# Antibody recognition of a DUF1508 domain-containing protein

The target was a DUF1508 domain-containing protein from Fodinibius.

Target sequence (residues named without a prefix): MSKANKSLEEYYKIGNYRGFYKIREHTYKLSAKTHLTFSNGEKELFASGQFKEEALQKMFVKIDSYLSEQESSKSDSKSIQNSK

Starting antibody Fv (heavy chain H: and light chain L:, each numbered sequentially): VH: QVQLQQSDAELVKPGASVKISCKASGYTSNNDVFHWVKQKPEQGLEWIGYIFERVGYRKYNEKFKGKATLTADKSSSTAYMQLNSLTSEDSAVYFCKMEGTNYWGQGTTLTVSS VL: DIVMTQSQKFMSTSLGNRVSVTCKASQNVDELLAWFQQKPGQSPKTLIYSASNRASGVPDRFTGSGSGTDFTLTINNVQSEDLAEYFCQQVYKVPDTFGGGTKLEIK

Computed backbone of the complex, before any changes:
Amino acid sequence: MSKANKSLEEYYKIGNYRGFYKIREHTYKLSAKTHLTFSNGEKELFASGQFKEEALQKMFVKIDSYLSEQESSKSDSKSIQNSK
Amino acid sequence: QVQLQQSDAELVKPGASVKISCKASGYTSNNDVFHWVKQKPEQGLEWIGYIFERVGYRKYNEKFKGKATLTADKSSSTAYMQLNSLTSEDSAVYFCKMEGTNYWGQGTTLTVSS
Amino acid sequence: DIVMTQSQKFMSTSLGNRVSVTCKASQNVDELLAWFQQKPGQSPKTLIYSASNRASGVPDRFTGSGSGTDFTLTINNVQSEDLAEYFCQQVYKVPDTFGGGTKLEIK
Repeated sequence: MSKANKSLEEYYKIGNYRGFYKIREHTYKLSAKTHLTFSNGEKELFASGQFKEEALQKMFVKIDSYLSEQESSKSDSKSIQNSK
Repeated sequence: QVQLQQSDAELVKPGASVKISCKASGYTSNNDVFHWVKQKPEQGLEWIGYIFERVGYRKYNEKFKGKATLTADKSSSTAYMQLNSLTSEDSAVYFCKMEGTNYWGQGTTLTVSS
Repeated sequence: DIVMTQSQKFMSTSLGNRVSVTCKASQNVDELLAWFQQKPGQSPKTLIYSASNRASGVPDRFTGSGSGTDFTLTINNVQSEDLAEYFCQQVYKVPDTFGGGTKLEIK
């Protein structure tokens, strides 16, 4: 089972991904194309895919990237504060 | 079918606070994101923010941060908006709307007068 | 923030005519655009969602079209009860901004 499929399975079971909940889902007319909005209470992220599962996987990548950037920014800020 | 019932009109003095309610009835538990909208005469509609009732997540239009506080009570299917430090600029009709549906509340008129 | 512009603030027409209300987004919103009708003294009513889908109970003389940045609400065979203000709203990215509105007058 691929990592992507495992993340989808967990999301469907738990109902969120790393603290992000779906607040909006739109399926485009005459297609399976899907636009998603997720939020963790601080940040809204947006993703689209040719079908729902692709949109979810793209959203998980965006969430992972956002959280990684927050960890880096937090680490950088802490390094600056500690450089005295 | 969902219906949204808002609390009655309010007449208040400047500097006061008010808490407007929006009670949902007939809804399933699929989506509980409530949006709030302000309408002043001749100024159109302004999006205030949303609250995701299930987990308490909120988002505010930057213009309304500090003015509005969104809360919810899942047990009563009611969303609330508190408006603080009221001025005449806050006199408006306030609507709630449920995400993913066509349902708007009937509106709550707020009049701030000395 | 995505700015929604309705360049026509007022429109006037006669019973039975066809009118078009326009809405332009400052950036792409795909088809995630809704149209609302607000009659005097009432709350807004959803007419169109996803640019072209009529909400339940909305007469088929109301049609929506467009995608991306340019959108149109068309009212065919205008009736006296269509006296209202019409707003667009994008729901592509929060904050869900509204157009300034178009007031339809019926002669």

All structures here were predicted, and every binding outcome was computed from them rather than measured.

## 1. H:Y57Q and L:E31Y

The outcome of H:Y57Q with L:E31Y was a predicted loss of binding. In CDR-H2, H:Tyr57 had lain against Tyr21 and Ser39 through Gly41, hydrogen-bonding to the Gly19 backbone; glutamine reached only Asn40 and Gly41. In CDR-L1, L:Tyr31 replaced the glutamate's hydrogen bonds with others to the backbone of His26, Lys33 and His35, while its neighbors lost Tyr28. Either region could have been responsible.

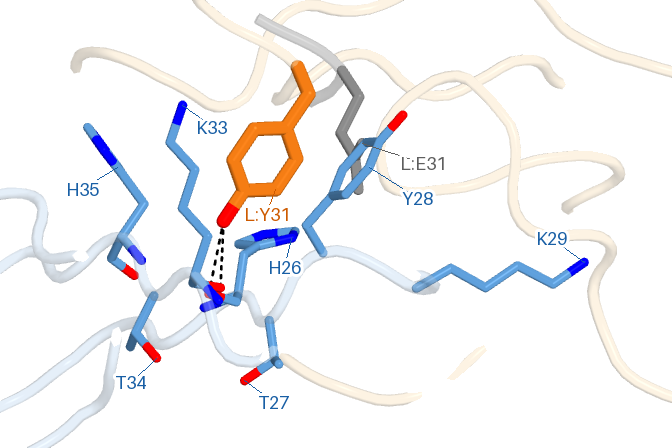
L:E31Y beside target His26, Tyr28, Lys33 and His35, with the old side chain gray, the new one orange and target residues blue. Dashes in these pictures mark polar contacts in a single prediction; the discussion ignores those that don't recur across predictions.

## 2. H:E99W

The binder bearing H:E99W was predicted to fall far short of the best design so far, still the starting one. H:Glu99 in CDR-H3 had formed a salt bridge with Arg24. Tryptophan removed the charge and added bulk, probably spoiling that pairing, although no reliable pose emerged to show it.

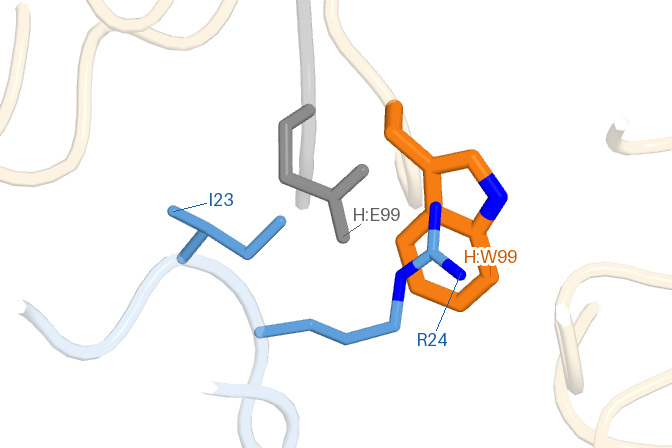
H:E99W near Ile23 and Arg24, laid onto the earlier design's pose.

## 3. H:Y57P and L:D30H

Taken together, H:Y57P and L:D30H tended to leave predicted binding alone and were not kept. Proline retained Tyr21, Asn40 and Gly41 but gave up Ser39 and the Gly19 hydrogen bond, while L:His30 lost the aspartate's hold on Tyr28. The binder shifted, and new contacts from L:Asn53 to Tyr28 and L:Tyr92 to Phe46 may have compensated.

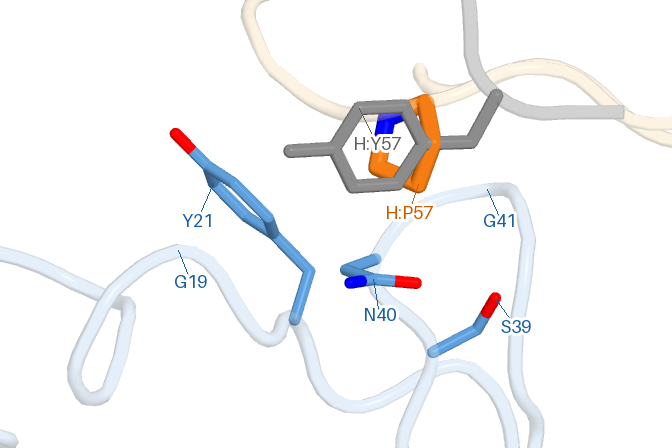
H:Y57P beside Gly19, Tyr21, Ser39, Asn40 and Gly41.

## 4. H:V55L and H:Y57H

The binder was changed by H:V55L and H:Y57H, and severe impairment of predicted binding followed. Both original CDR-H2 residues had rested on Tyr21. A longer leucine and a smaller, more polar ring may have disturbed that shared surface, but the pose was too uncertain to tell.

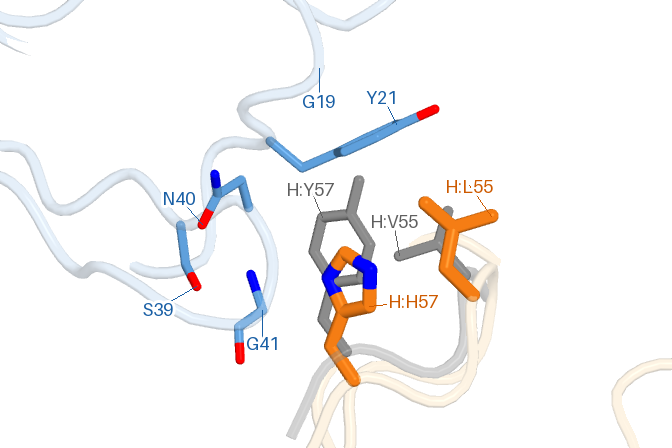
H:V55L and H:Y57H near Tyr21 and Ser39 through Gly41.

## 5. H:Y57K

Predicted affinity following H:Y57K turned out far lower, and the complex could not be modelled with confidence. This change isolated the position. A flexible, charged lysine was probably a poor substitute for the largely nonpolar surface that tyrosine had laid across Tyr21 and the Asn40–Gly41 loop.

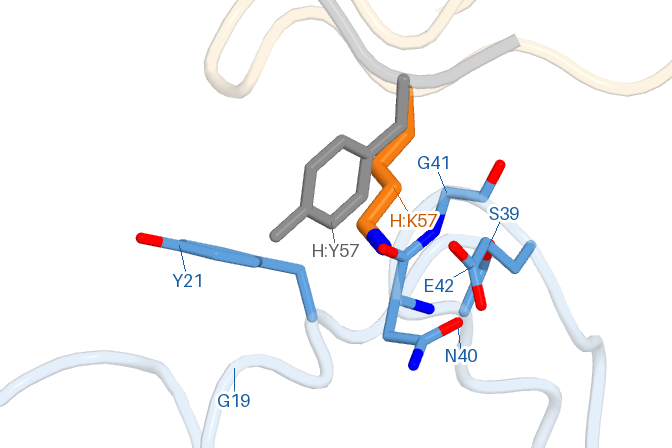
H:Y57K near Tyr21, Asn40 and Gly41, superimposed on the earlier design's pose.

## 6. H:Y50H, H:R54L and L:S50N

Here H:Y50H, H:R54L and L:S50N were examined, and predicted binding was greatly diminished. H:Tyr50 had packed against Ile23 and Glu44 and hydrogen-bonded to Ser39 and Glu44, a span that the shorter histidine might not cover. H:Arg54 had only grazed Tyr21, and L:Ser50 had hydrogen-bonded to His26. With no dependable pose, the loss could not be assigned to one change.

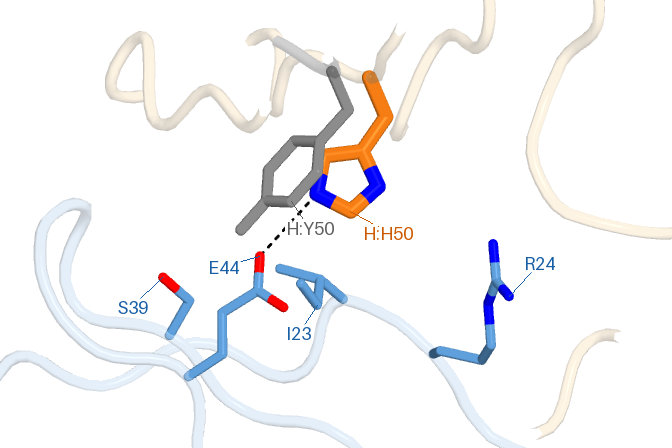
H:Y50H near Ile23, Arg24, Ser39 and Glu44.

## 7. L:K93Y

The outcome of L:K93Y was no real difference in predicted binding, so lysine stayed. Both side chains at this CDR-L3 position packed against Phe46, and with tyrosine the adjacent L:Val94 also met Glu44 and Phe46. An aromatic ring apparently served about as well as lysine's long carbon chain.

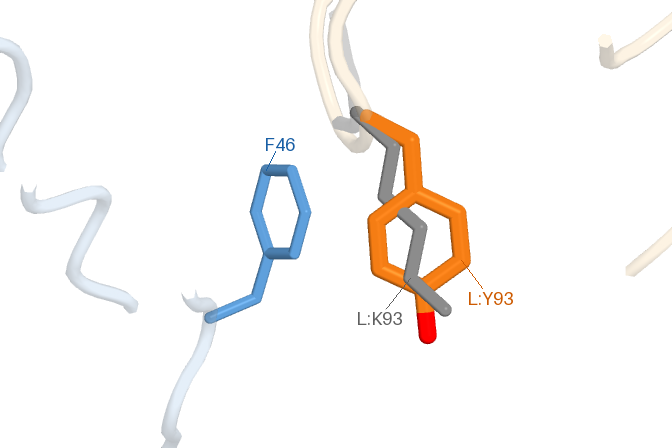
L:K93Y beside Phe46.

## 8. H:N31Y, L:E31R and L:K93R

The binder bearing H:N31Y, L:E31R and L:K93R outperformed the starting design in prediction and became the best design so far. H:Tyr31 in CDR-H1, like the asparagine, made no consistent contact. L:Arg31 gave up the glutamate's hydrogen bonds to His26 and Lys29 but stayed on Tyr28, now bonding to it through its own backbone. L:Arg93 remained on Phe46.

Nearby, L:Asp30 gained a hydrogen bond to His35 as L:Tyr92 lost one. Arginine's flat guanidinium group often suits aromatic partners, but no single change could be credited.

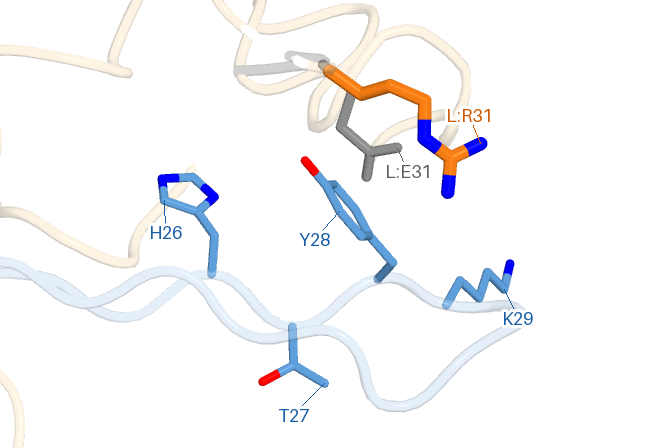
L:E31R beside His26, Thr27, Tyr28 and Lys29.

## 9. L:V91E

L:V91E tended to worsen predicted binding and was dropped. Valine and glutamate at this CDR-L3 position both packed against Arg24 and hydrogen-bonded to it through their backbone, so the contacts did not explain the loss. The new carboxylate formed no salt bridge and may have paid for partial burial without gaining a partner.

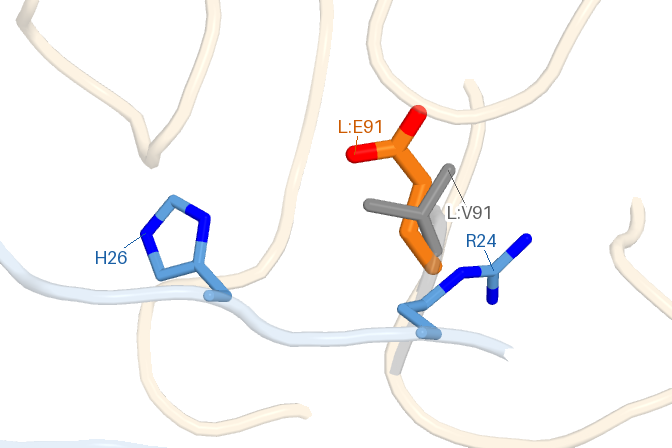
L:V91E beside Arg24 and His26.

## 10. H:R54Y

The binder was changed by H:R54Y, and what followed was an enhancement of predicted binding. Arginine had scarcely reached Tyr21, whereas tyrosine packed against it, joining H:Phe52, H:Val55 and H:Tyr57. Fuller enclosure of the target's ring was the likely benefit of this lone change, which was carried forward.

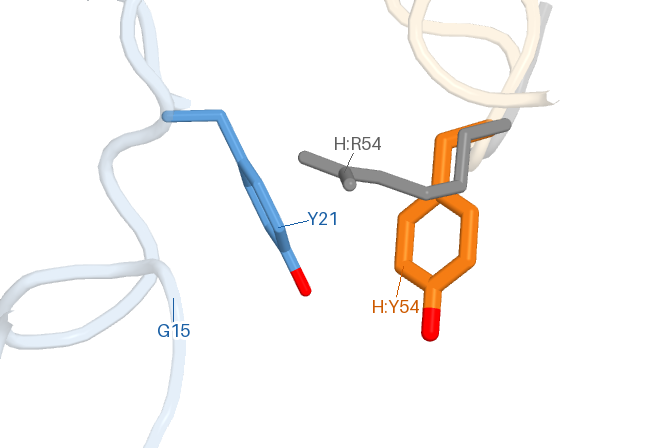
H:R54Y beside Gly15 and Tyr21.

## 11. H:Y31P and L:D96E

Predicted affinity following H:Y31P and L:D96E turned out much lower, with no trustworthy pose. H:Tyr31 had by now settled against Tyr21, and proline would remove that ring and constrain the loop. L:Asp96 in CDR-L3 had formed a salt bridge with Arg24; glutamate kept the charge, but its extra length may have misplaced it. The two effects could not be separated.

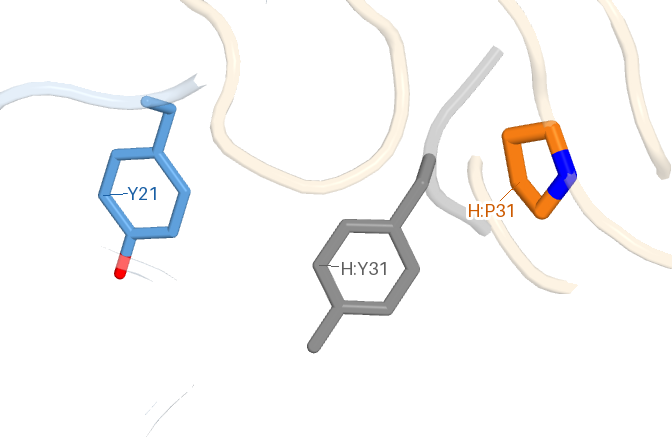
H:Y31P near Tyr21, overlaid on the earlier design's pose.

## 12. L:L32Y

Here L:L32Y was examined, and it sharply diminished predicted binding. The CDR-L1 leucine had fitted against His26 and His35 on the target's strands. A longer, rigid ring was probably too much for that space, though the model was too uncertain to demonstrate a clash.

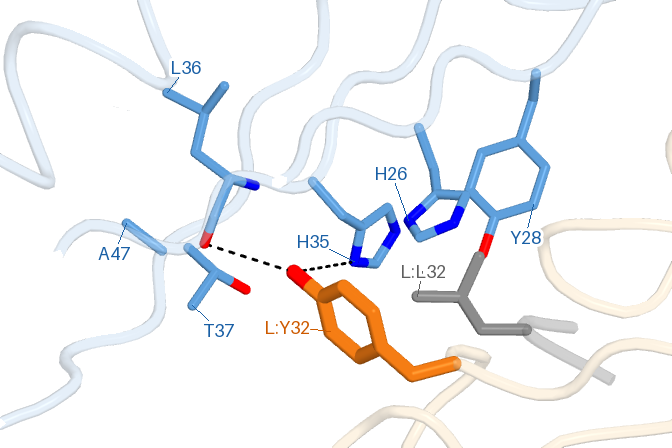
L:L32Y near His26, Tyr28, His35 and Thr37.

## 13. H:V33L, H:Y57W and L:S50Q

The outcome of H:V33L, H:Y57W and L:S50Q was a loss of predicted binding. H:Leu33 in CDR-H1 kept valine's contact with Ile23. H:Trp57 covered the same residues as tyrosine but lacked the Gly19 hydrogen bond, and H:Val55 came away from Tyr21. L:Gln50 traded the serine's bond to His26 for one to the Thr27 backbone and contact with Tyr28. Every side chain grew, so crowding was plausible, though its source was unclear.

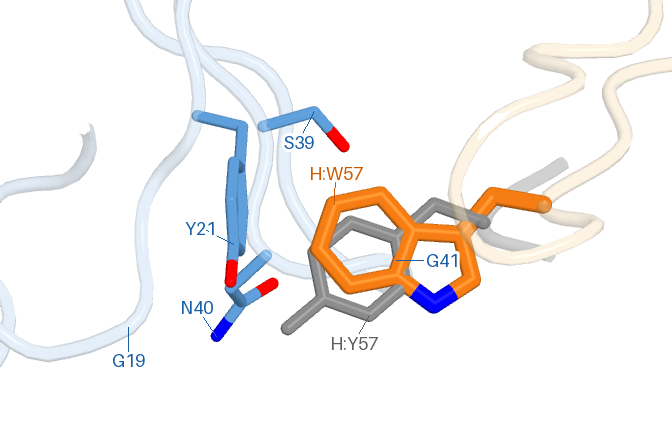
H:Y57W beside Gly19, Tyr21, Ser39, Asn40 and Gly41.

## 14. L:R93A

The binder bearing L:R93A badly underperformed the best design so far in prediction. Alanine still touched Phe46, and L:Asp30 lost its hydrogen bond to His35, modest differences for so large a drop. Since lysine, tyrosine and arginine had all been tolerated here, Phe46 probably needed more cover than a methyl group could give.

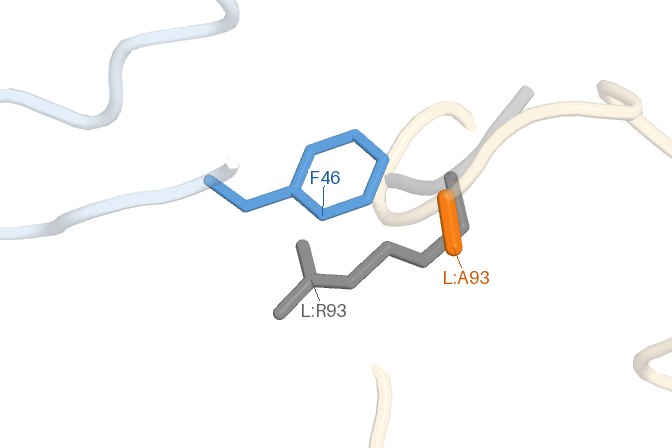
L:R93A beside Phe46.

## 15. L:N53D and L:V94F

Together, L:N53D and L:V94F tended to improve predicted binding, and both entered the best design so far. L:Val94 had only brushed Phe46, whereas phenylalanine extended from CDR-L3 to Arg24 and Glu44, plausibly filling unused space. In CDR-L2, L:Asp53 kept the contact with Lys29 and offered a complementary charge, although no salt bridge appeared. L:Ser50 also gained Tyr28, while L:Asp30 lost its bond to His35. Each change's share remained unknown.

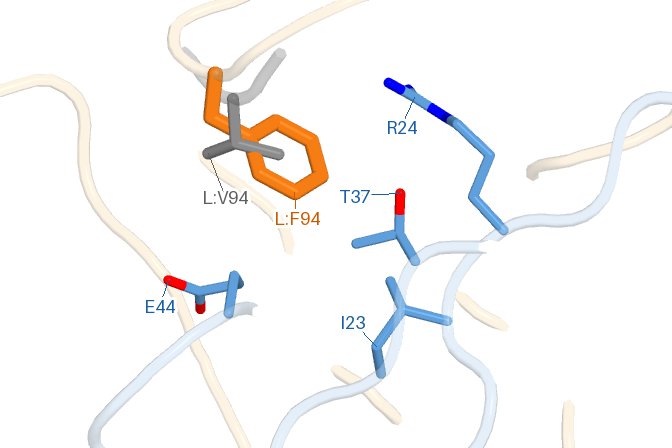
L:V94F beside Ile23, Arg24, Thr37 and Glu44.

## 16. H:Y57I

The binder was changed by H:Y57I, with no net effect on predicted binding, and tyrosine was retained. Isoleucine lost the hydrogen bonds that tyrosine now made to the backbone of Gly19 and Asn40, but preserved its packing. L:Phe94 gained Ile23, and L:Asp30 regained its bond to His35. Well-fitted nonpolar surface seemed to matter more here than the hydroxyl.

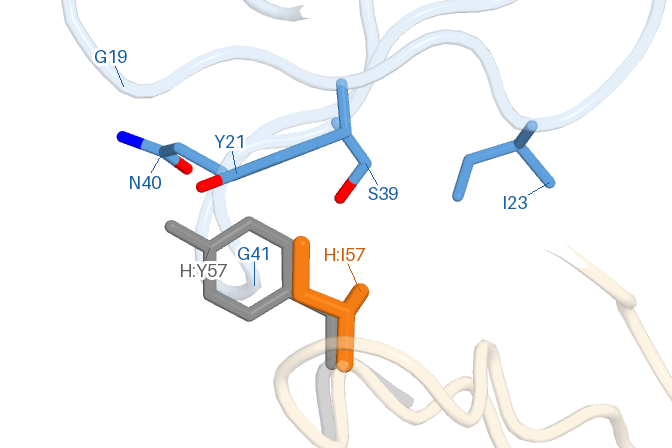
H:Y57I beside Gly19, Tyr21, Ile23 and Ser39 through Gly41.

## 17. H:F52L, H:V55A and L:V91E

Predicted affinity following H:F52L, H:V55A and L:V91E turned out essentially unchanged, and none was kept. The smaller H:Leu52 still met Tyr21 and Ile23, H:Ala55 still met Tyr21, and H:Tyr31 gained contacts with Ile14 and Gly15. L:Glu91 kept valine's contacts and, unlike in variant 9, hydrogen-bonded to His26, which may have offset the cost of its charge.

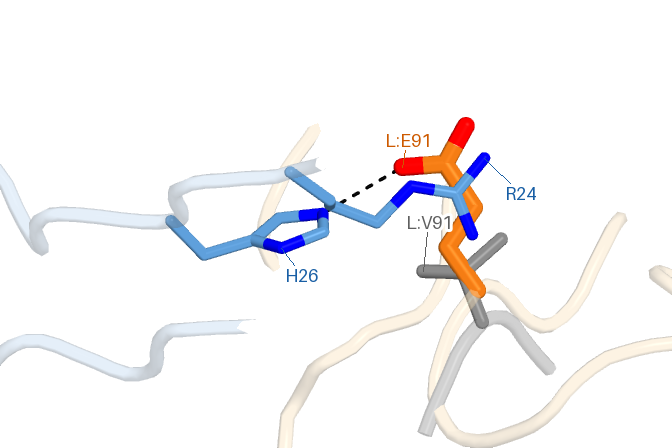
L:V91E next to Arg24 and His26.

## 18. H:Y57I and L:V91E

Here H:Y57I and L:V91E were examined together, and predicted binding was about the same, so neither was adopted. Isoleucine again preserved packing without tyrosine's hydrogen bonds, glutamate again bonded to His26, and L:Phe94 exchanged Glu44 for Ile23. Because H:Y57I alone had been neutral, glutamate appeared tolerable in this setting but brought no advantage.

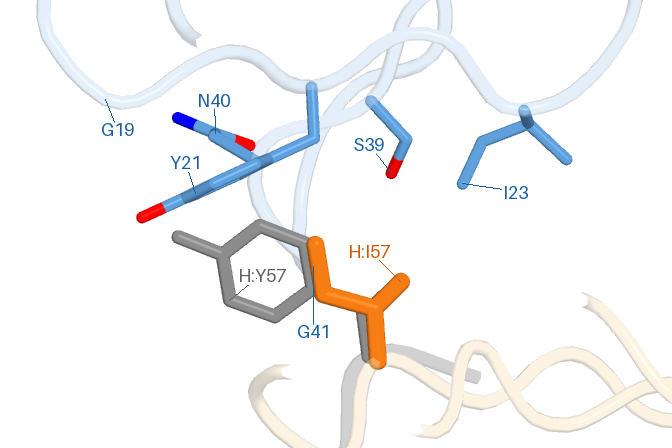
H:Y57I next to Gly19, Tyr21, Ser39, Asn40 and Gly41.

## What the predictions favored

The best design overall was variant 15, carrying H:N31Y, H:R54Y, L:E31R, L:N53D, L:K93R and L:V94F. It had a confidently modelled interface and was predicted to bind far better than the starting antibody.

Final sequence: VH: QVQLQQSDAELVKPGASVKISCKASGYTSNYDVFHWVKQKPEQGLEWIGYIFEYVGYRKYNEKFKGKATLTADKSSSTAYMQLNSLTSEDSAVYFCKMEGTNYWGQGTTLTVSS VL: DIVMTQSQKFMSTSLGNRVSVTCKASQNVDRLLAWFQQKPGQSPKTLIYSASDRASGVPDRFTGSGSGTDFTLTINNVQSEDLAEYFCQQVYRFPDTFGGGTKLEIK

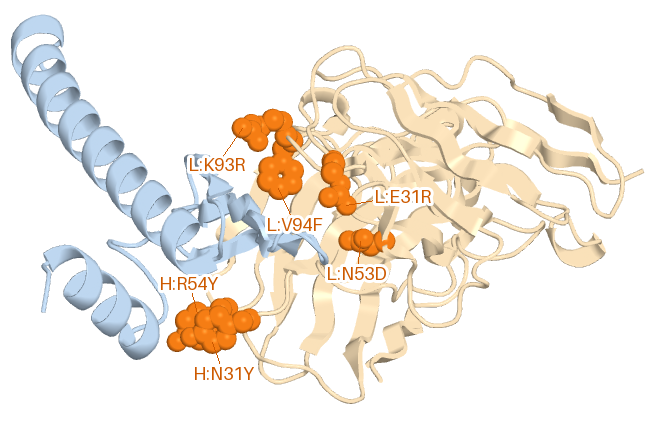
The whole final complex, with the target pale blue, the binder pale orange and side chains that differ from the start as orange spheres.

The predictions favored aromatic and nonpolar cover for Tyr21 and Ile23, supplied by H:Tyr31, H:Val33, H:Phe52, H:Tyr54, H:Val55 and H:Tyr57. Tyrosine at H:54 was the only gain traced to a single change. At H:57, isoleucine served as well as tyrosine, whereas lysine was strongly disfavored.

Charged target residues were best left with their original partners: H:Glu99 and L:Asp96 for Arg24, and H:Lys59 with the hydroxyl of H:Tyr50 for Glu44. L:Phe94 packed against both target residues, while another acid at L:91 was neutral at best.

On the light-chain side, the favored arrangement placed a compact leucine at L:32 against His26, Tyr28 and His35, arginine at L:31 on Tyr28, aspartates at L:30 and L:53 beside Lys33 and Lys29, and a large side chain at L:93 over Phe46. The clearest changes to avoid, on these predictions, were tryptophan at H:99, lysine at H:57, tyrosine at L:32 and alanine at L:93.